The target is an N-acetyltransferase from an unclassified Vibrio, possibly a single domain of it.

Target sequence: MASPRVLKSQITDITCGENVTIIEPSNVYGCELKDDVFVGPFVENQKNTVIGARSKIQSHTFICEYVTIGSDCFVGHGVMFANDLFKEGKPDPNPESWGRTLIADNVTIGSNATLPETKSGQVLSDTLISCHLLRDLRRVP

Starting binder: GETITGLITLFFKLNKDGTLNIYWQAPEEDGELALFNVRPRRNRKKGTVTLTLTNEDDPSEVWETTLPLEEFDRMVSLLFPGQKYKLED

In silico complex, binder last:
């Protein structure tokens, strides 16, 4: 009779500020969570990430390596951050070649968003760093 | 003047000479993404940076937004830690 090998999710190697909350079950490791951060359940928050003060990460969100989220952000449910733009249909095994993503301060990300977007169109390749920020744009006559 | 308020996605590249290539991918009605070139210009008197976003396929489509130089500098510093960059005036 065969049984699977069961490995536990972990909340480990966290540098955190004051009043940080992480709701289990979640896999949160090797990252920095500033003051008053909330992390909901069923979150994957990978190493080499920073979550700015007072930001809230809702359930089922995936935060890959090299994501920095600013202060006072709200990240909705099921948000997917991707840091490896596929070349020729497969991930690049070298972590130093992975992209970086910044979410600026005071940003709200709606549920089920994927960042950066990967729709067809002219997505510029590999070493570009995406920054998501809330702005008012004014049309120039 | 028309205004759009919302989350925008900018893509940054820092060149060896310290200049920044910045792009905005914006949604269009047909579900395609339009590519805009983004030109930052500093205003020394006001301590601001104005971003001018010009559609690559329609240069008559131009948008602007202005933010404090402090915020722009923090953003670039987080994107490119320990590296210096240039801005036009």
């Amino acid at each position: 009779m065969a049984s699977p090998r069961v490995l536990k999710s972990q909340i480990t190697d966290i540098t955190c500020g004051e009043n940080v909350t992480i709701i289990e079950p979640s896999n949160v490791y090797g990252c920095e969570l500033k003051d008053d951060v909330f992390v909901g359940p069923f979150v994957e928050n990978q190493k080499n990430t920073v979550i700015g003060a007072r930001s809230k990460i809702q359930s089922h969100t995936f935060i890959c390596e090299y994501v920095t989220i600013g202060s006072d952000c709200f990240v909705g449910h099921g948000v997917m951050f991707a840091n490896d733009l596929f070349k020729e249909g497969k991930p690049d095994p070298n972590p130093e070649s992975w992209g970086r993503t910044l979410i600026a301060d005071n940003v709200t990300i709606g549920s089920n968003a994927t960042l950066p977007e990967t729709k067809s169109g002219q997505v510029l390749s590999d070493t570009l760093i995406s920054c998501h920020l809330l702005r008012d744009l004014r049309r120039v006559p | 003047g028309e205004t759009i308020t919302g989350l925008i996605t900018l893509f940054f590249k820092l060149n060896k000479d310290g200049t920044l290539n910045i792009y905005w991918q914006a949604p269009e009605e047909d579900g395609e993404l339009a590519l805009f070139n983004v030109r930052p210009r500093r205003n020394r008197k006001k301590g601001t940076v104005t971003l001018t976003l010009t559609n690559e396929d329609d240069p008559s489509e131009v948008w602007e937004t202005t933010l404090p130089l402090e915020e722009f500098d923090r953003m670039v510093s987080l994107l490119f830690p320990g590296q210096k960059y240039k801005l036009e005036d």

Every structure and outcome here comes from computer prediction, and none has been checked by experiment.

The first step makes the swap G6M in the binder's first strand, where glycine only forms a backbone hydrogen bond with target R135. The design ranks higher and becomes the reference, the design to beat. M6 keeps that bond and packs against target L137, probably covering hydrophobic surface that glycine leaves bare.

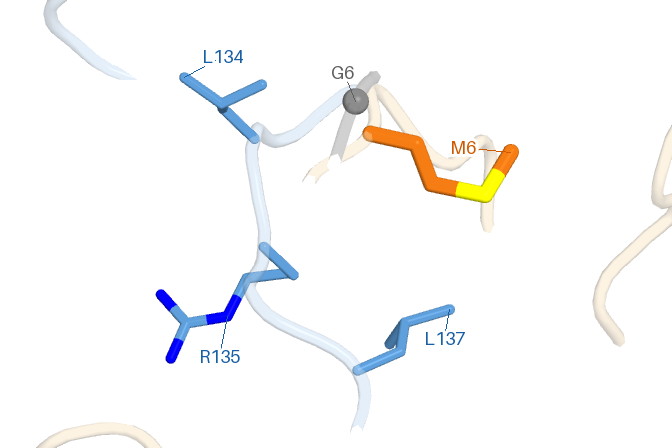
G6M beside target L134, R135 and L137, with the old side chain gray, the new one orange and target residues blue. Throughout, dashed lines are the polar contacts of just the one model drawn; the discussion ignores those that don't recur across predictions.

Next come L33E and N43D, both in the third strand. L33 rests on target K119, while N43 has no lasting contact. Predicted affinity rises, and both swaps are kept. E33 still lies against K119, and D43 makes no steady contact. An acid may suit the lysine's surroundings, but no salt bridge appears, and the contacts do not explain the gain.

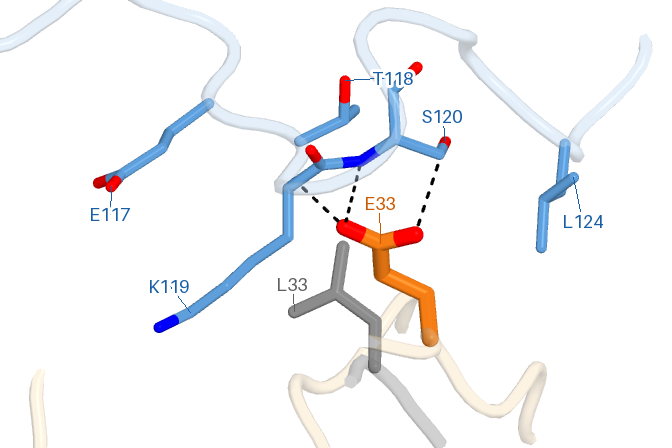
L33E near target T118, K119 and S120.

I4L and M6G then alter the first strand. I4 pairs its backbone with target L137, and M6 packs on the same residue. This variant ranks far lower and is dropped. The backbone bonds survive at both positions, but the methionine's packing is gone. That loss probably matters, given the first step, though I4L may add to it.

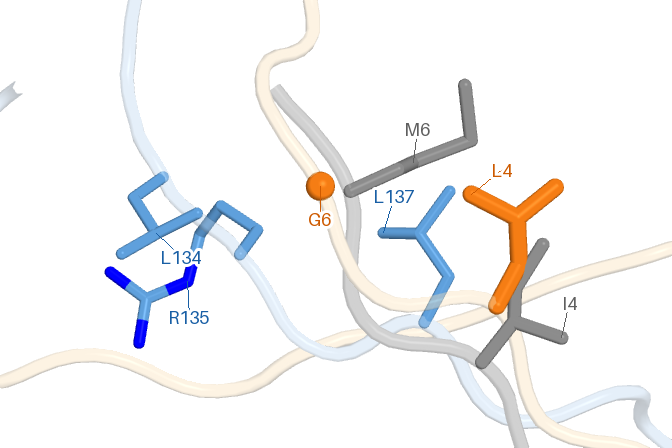
M6G and I4L with target L134, R135 and L137.

The following step combines E33L, at the contact with target K119, and L79I, in the helix, where leucine touches target R100, I129 and S130. By the model, the result is much less likely to bind. No reliable pose emerges, so the contacts cannot say which swap is responsible.

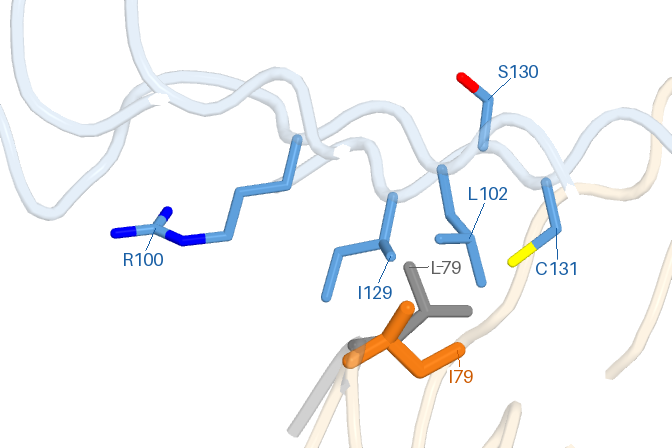
L79I among target R100, L102, I129, S130 and C131.

F12P and Q25E are tried together. F12, in the first strand, hydrogen-bonds through its backbone to target T127 and I129. Q25, in the second, bonds to the backbone of target Q122 and L124 and packs on V123 and L124. The pair ranks higher and is carried forward. P12 trades its backbone bonds for packing on I129, while E25 bonds to target T118 and the backbone of K119 and S120. A carboxylate is a good acceptor for hydroxyl and amide groups, which may explain the gain, although neither swap is tested alone.

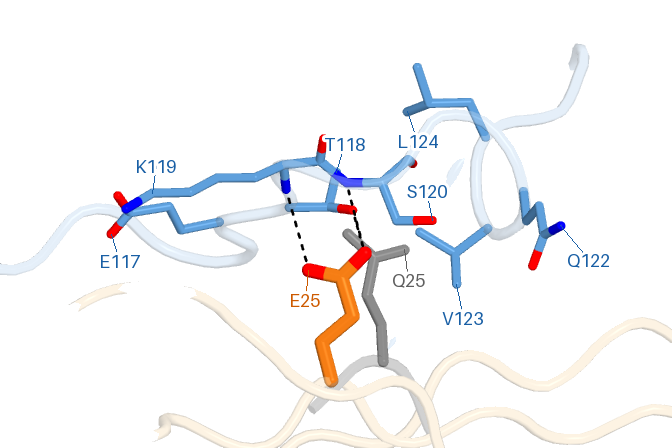
Q25E with target residues E117 to S120 and Q122 to L124.

The next swaps are T5R, L35Q and T65Y. T5 packs on target L134 and bonds to D136, and L35 grazes target S120 and V123. T65, in the fifth strand, bonds to target R135 and the D136 backbone and packs on R135 and L137. Predicted affinity falls, so the reference stands. R5 gains a salt bridge with D136 and Q35 only brushes K119, while Y65 loses D136 and L137. Binder I8 and L10 also lose packing, suggesting that the new charge pair cannot make up for a poorer strand fit.

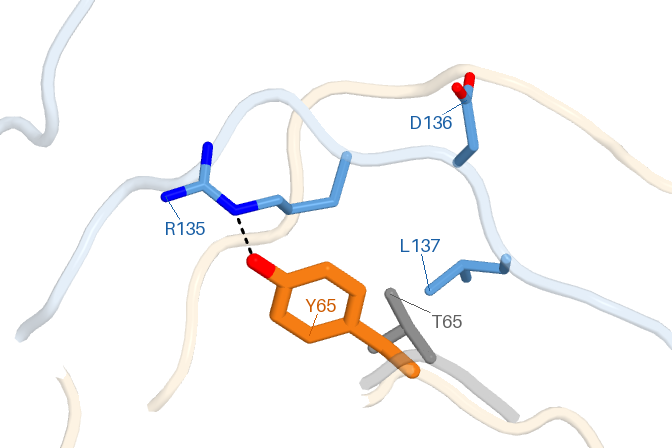
T65Y beside target R135, D136 and L137.

E33R, V62L and F80W follow. E33 touches target K119, V62 pairs with and packs on target V140, and F80, just past the helix, rests on target I129. The design ranks much lower. L62 preserves the valine's contacts, but R33 leaves K119, W80 finds no steady partner, and binder E25 loses its bond to target T118. Charge repulsion near the lysine and lost cover on I129 are both plausible causes.

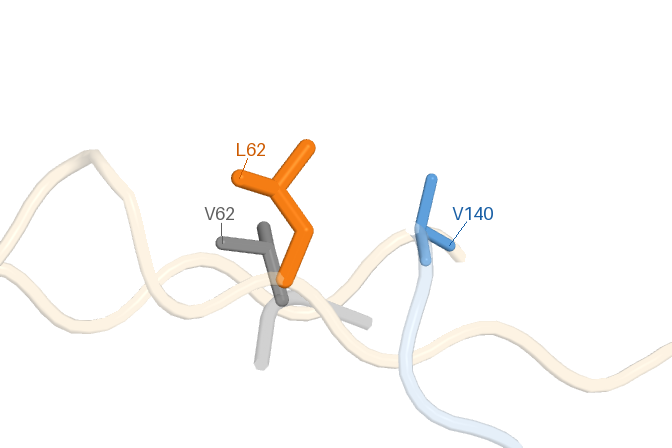
V62L against target V140.

Another step brings L10F, E56D and L79H. L10 pairs with and packs on target C131, the loop residue E56 has no regular partner, and L79 touches target R100, I129 and C131. Predicted affinity drops sharply, and the model cannot place the binder with confidence. A bulkier ring and a polar ring may fit poorly around C131, but this is conjecture.

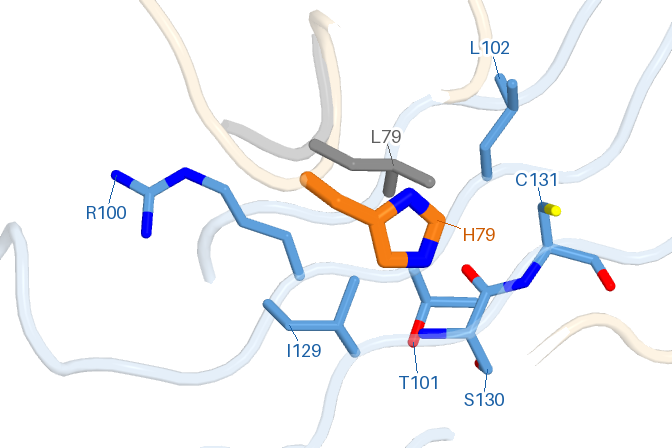
L79H, laid onto the earlier design's pose, near target R100, L102, I129 and C131.

L7R is then paired with E64L. L7 packs on target V107, H132 and L133. E64, in the fifth strand, makes a backbone bond and a salt bridge with target R138 and touches V140. The variant ranks far lower, with no dependable pose. Either a charge in the largely hydrophobic site of L7 or the missing salt bridge could be the cause.

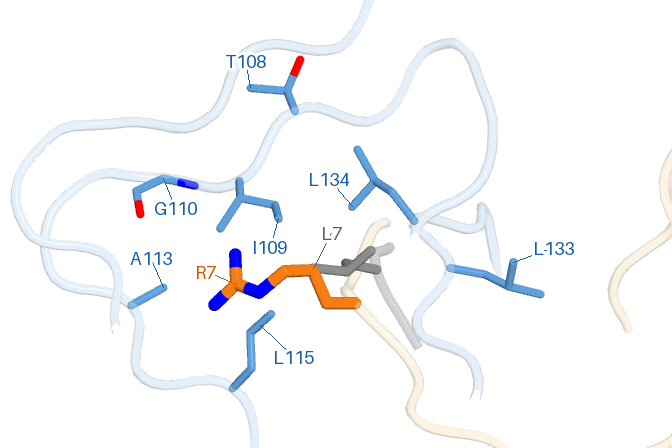
L7R near target I109, A113, L115, L133 and L134.

E64L, at the salt bridge with target R138, now comes with E61D, where glutamate packs on target R139. The ranking is essentially unchanged, and the reference stays. L64 keeps the backbone bond and the V140 contact, while D61 forms a salt bridge with R139. One bridge may offset the other, but leucine is evidently tolerable here, which points to L7R as the likelier problem in the previous step.

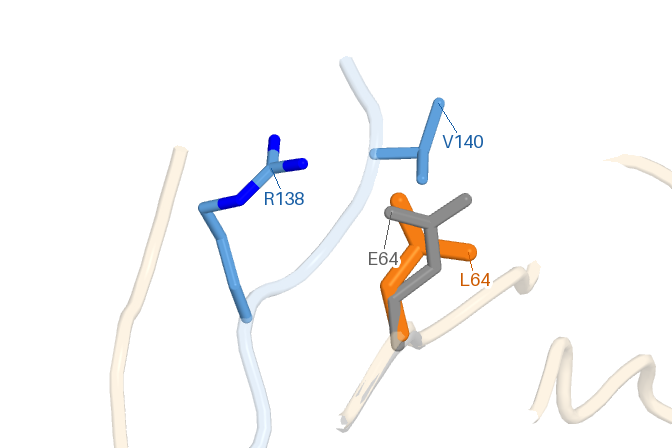
E64L beside target R138 and V140.

F11H is combined with E61D. F11 lies against target P116, T118, V123, L128 and S130, and E61 against target R139. The model rates this design less likely to bind. H11 only skims the site, D61 only skims R139, and binder E25 loses hold of target T118. Since E61D was part of a neutral pair, the likelier cause is a smaller, more polar ring in a mostly hydrophobic patch.

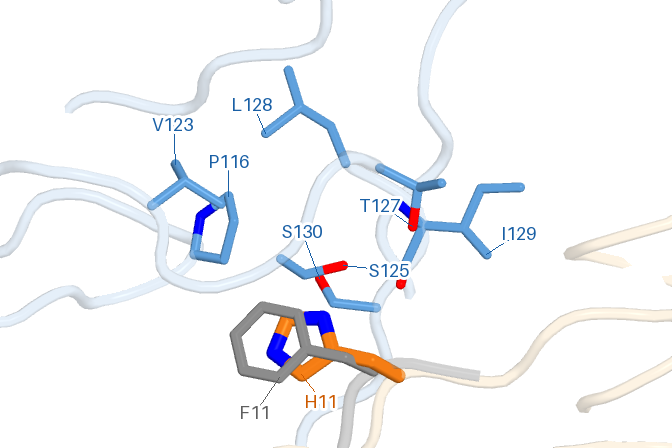
F11H among target P116, V123, L128, I129 and S130.

P12F and W63Y come next. P12 packs on target I129, and W63, in the fifth strand, spans target L137, R138 and R139. Predicted affinity falls steeply. F12 regains its backbone bond to I129 and Y63 touches the same residues as tryptophan, yet binder L10 and L79 lose target C131, and binder M75 loses target L133. The hydrophobic core of the interface seems to loosen, through either swap or both.

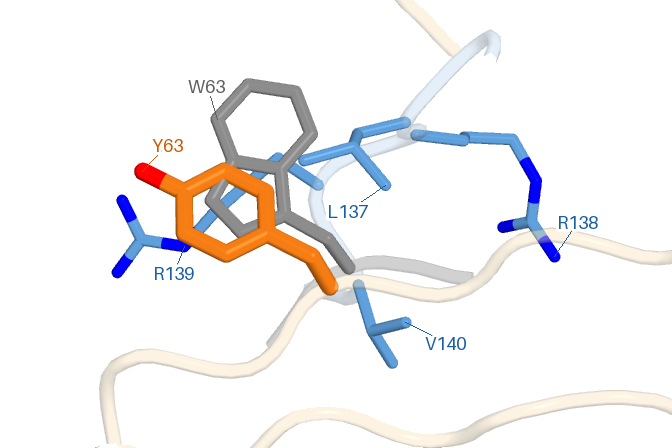
W63Y along target L137 to V140.

The next step makes Y23F, E25H and L79I. In the second strand, Y23 packs on target V123 and E25 bonds to target T118, K119 and S120, while the helix residue L79 touches target R100, I129 and C131. This combination ranks well below the reference. F23 has no steady contact, H25 merely packs on target L124, and I79 gives up R100. Losing the glutamate's hydrogen bonds is a likely contributor, though the swaps cannot be separated.

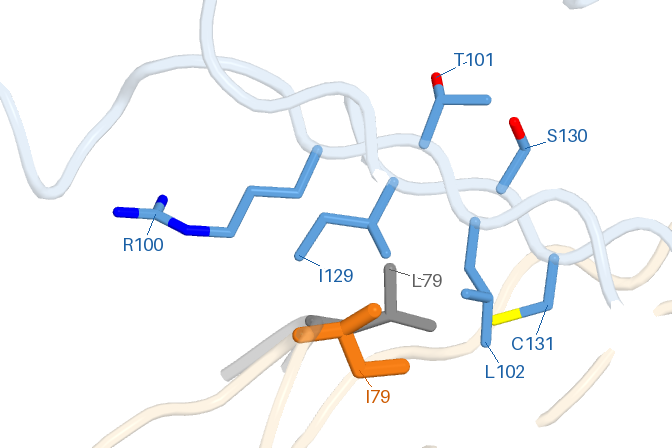
L79I with target R100, L102, I129 and C131.

T5K, E64W and P81W are tested as a group. T5 contacts target L134 and D136, E64 contacts target R138 and V140, and the loop residue P81 rests on target R100. The design is far less likely to bind, by the model, and has no trustworthy pose. All the new side chains are larger, so crowding is possible, but no contacts confirm it.

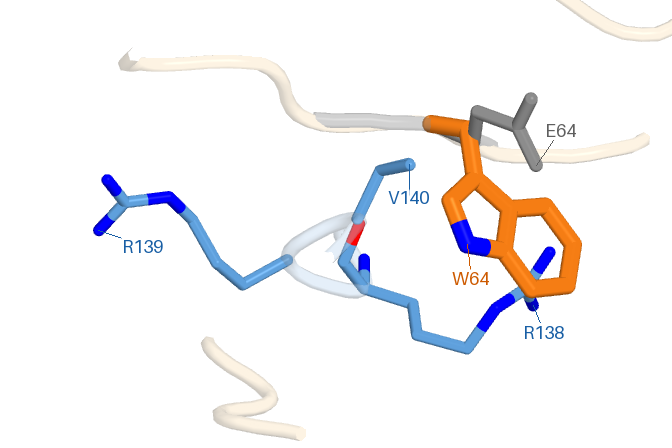
E64W, laid onto the earlier design's pose, by target R138, R139 and V140.

T3I changes a first-strand residue that only brushes target L137 and R138. Predicted affinity holds level, and the swap is not kept. I3 does pack on R138, but extra contact at this edge apparently adds little.

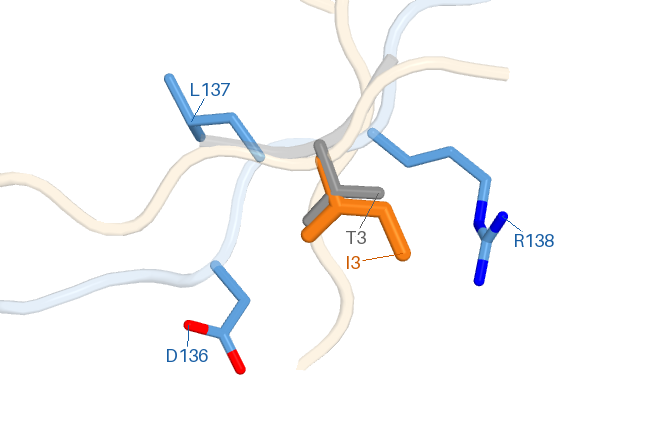
T3I near target D136, L137 and R138.

E33L is then joined by P81L, replacing residues that touch target K119 and R100 respectively. The ranking falls a long way. L33 packs on target T118 and K119, L81 hardly reaches R100, and binder E25 loses its bond to the K119 backbone. Every step that removes E33 has ranked lower, which suggests that an acid suits this spot, though other swaps always accompany the change.

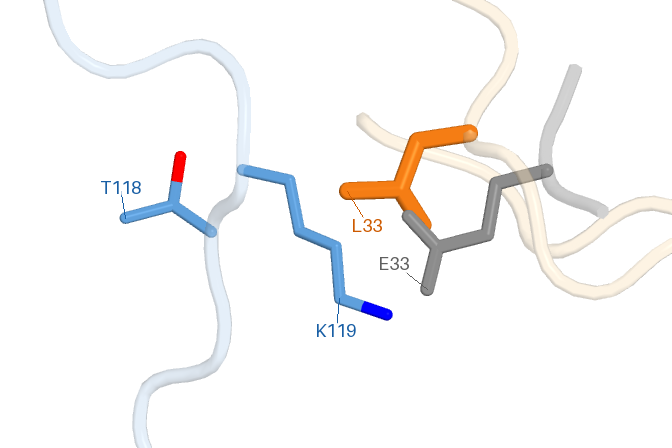
E33L beside target T118 and K119.

T9S, E29K and L78I follow. T9, in the first strand, bonds to and packs on target H132. E29, in the second, has no lasting contact, and L78, in the helix, packs on target L102. Predicted affinity rises, making this the reference. S9 keeps the hydrogen bond, K29 has no steady partner, and I78 reaches target T68 as well as L102. Binder L79 also gains L102, so a better-seated helix is a plausible reason, without proof that L78I alone provides it.

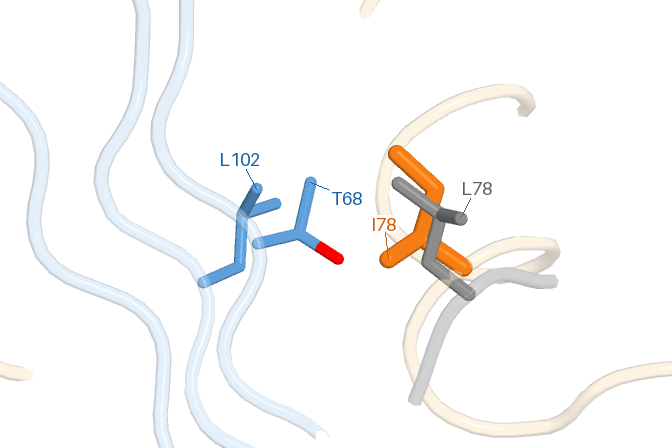
L78I against target T68 and L102.

S9V is tried with L79P. S9 bonds to target H132, and L79 packs on target R100, L102, I129 and C131. The variant ranks far lower and yields no credible pose. Valine cannot make the serine's side-chain bond, and proline tends to disrupt a helix, so either could be responsible.

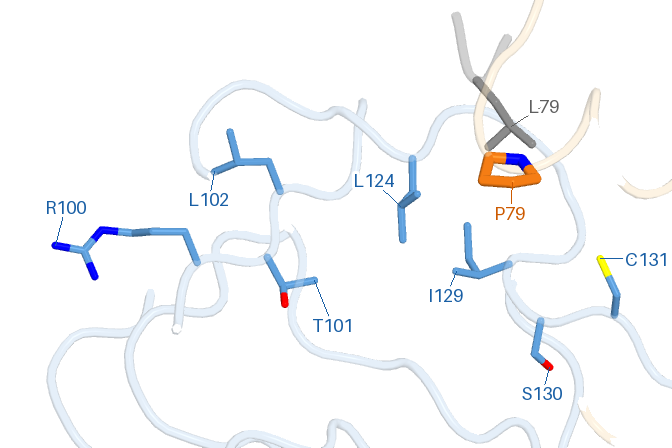
L79P near target R100, L102, I129 and C131.

The best design carries G6M, T9S, F12P, Q25E, E29K, L33E, N43D and L78I. It ranks far above the start, and its predicted interface is confident.

Final binder: GETITMLISLFPKLNKDGTLNIYWEAPEKDGEEALFNVRPRRDRKKGTVTLTLTNEDDPSEVWETTLPLEEFDRMVSILFPGQKYKLED

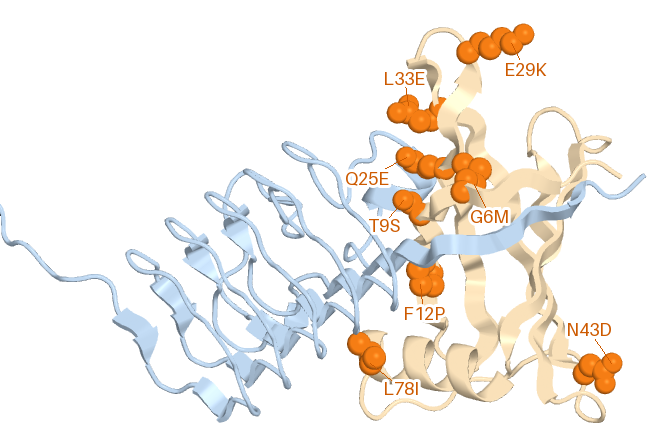
The final complex, with the target pale blue, the binder pale orange and side chains that differ from the start as orange spheres.

The predictions favor a binder that pairs its backbone with the target's C-terminal stretch, using positions 2, 4, 6, 8 and 10 along target C131 to R139, and 62 and 64 along target R138 to V140. Hydrophobic side chains fill in around this pairing. Binder M6, over target L137, is the only gain shown by a lone swap. The results also support leucine at 7 and phenylalanine at 11, while I8, L10, W24 and W63 cover target C131, L133 and L137. Binder M75, I78, L79, F80 and P81 cover the patch around target R100, L102 and I129.

Among the other positions, the model favors a small hydroxyl at 9 for target H132, threonine at 65 for target R135 and D136, proline at 12, and glutamates at 25 and 33 facing target T118 to S120, though this evidence comes from combined swaps. Positions 3, 61 and 64 show some tolerance. The predictions argue against glycine at 6, charged or polar residues at 7 and 11, and removing those glutamates. Replacing L79 also looks risky, since every design that does so ranks far lower, albeit always alongside other swaps.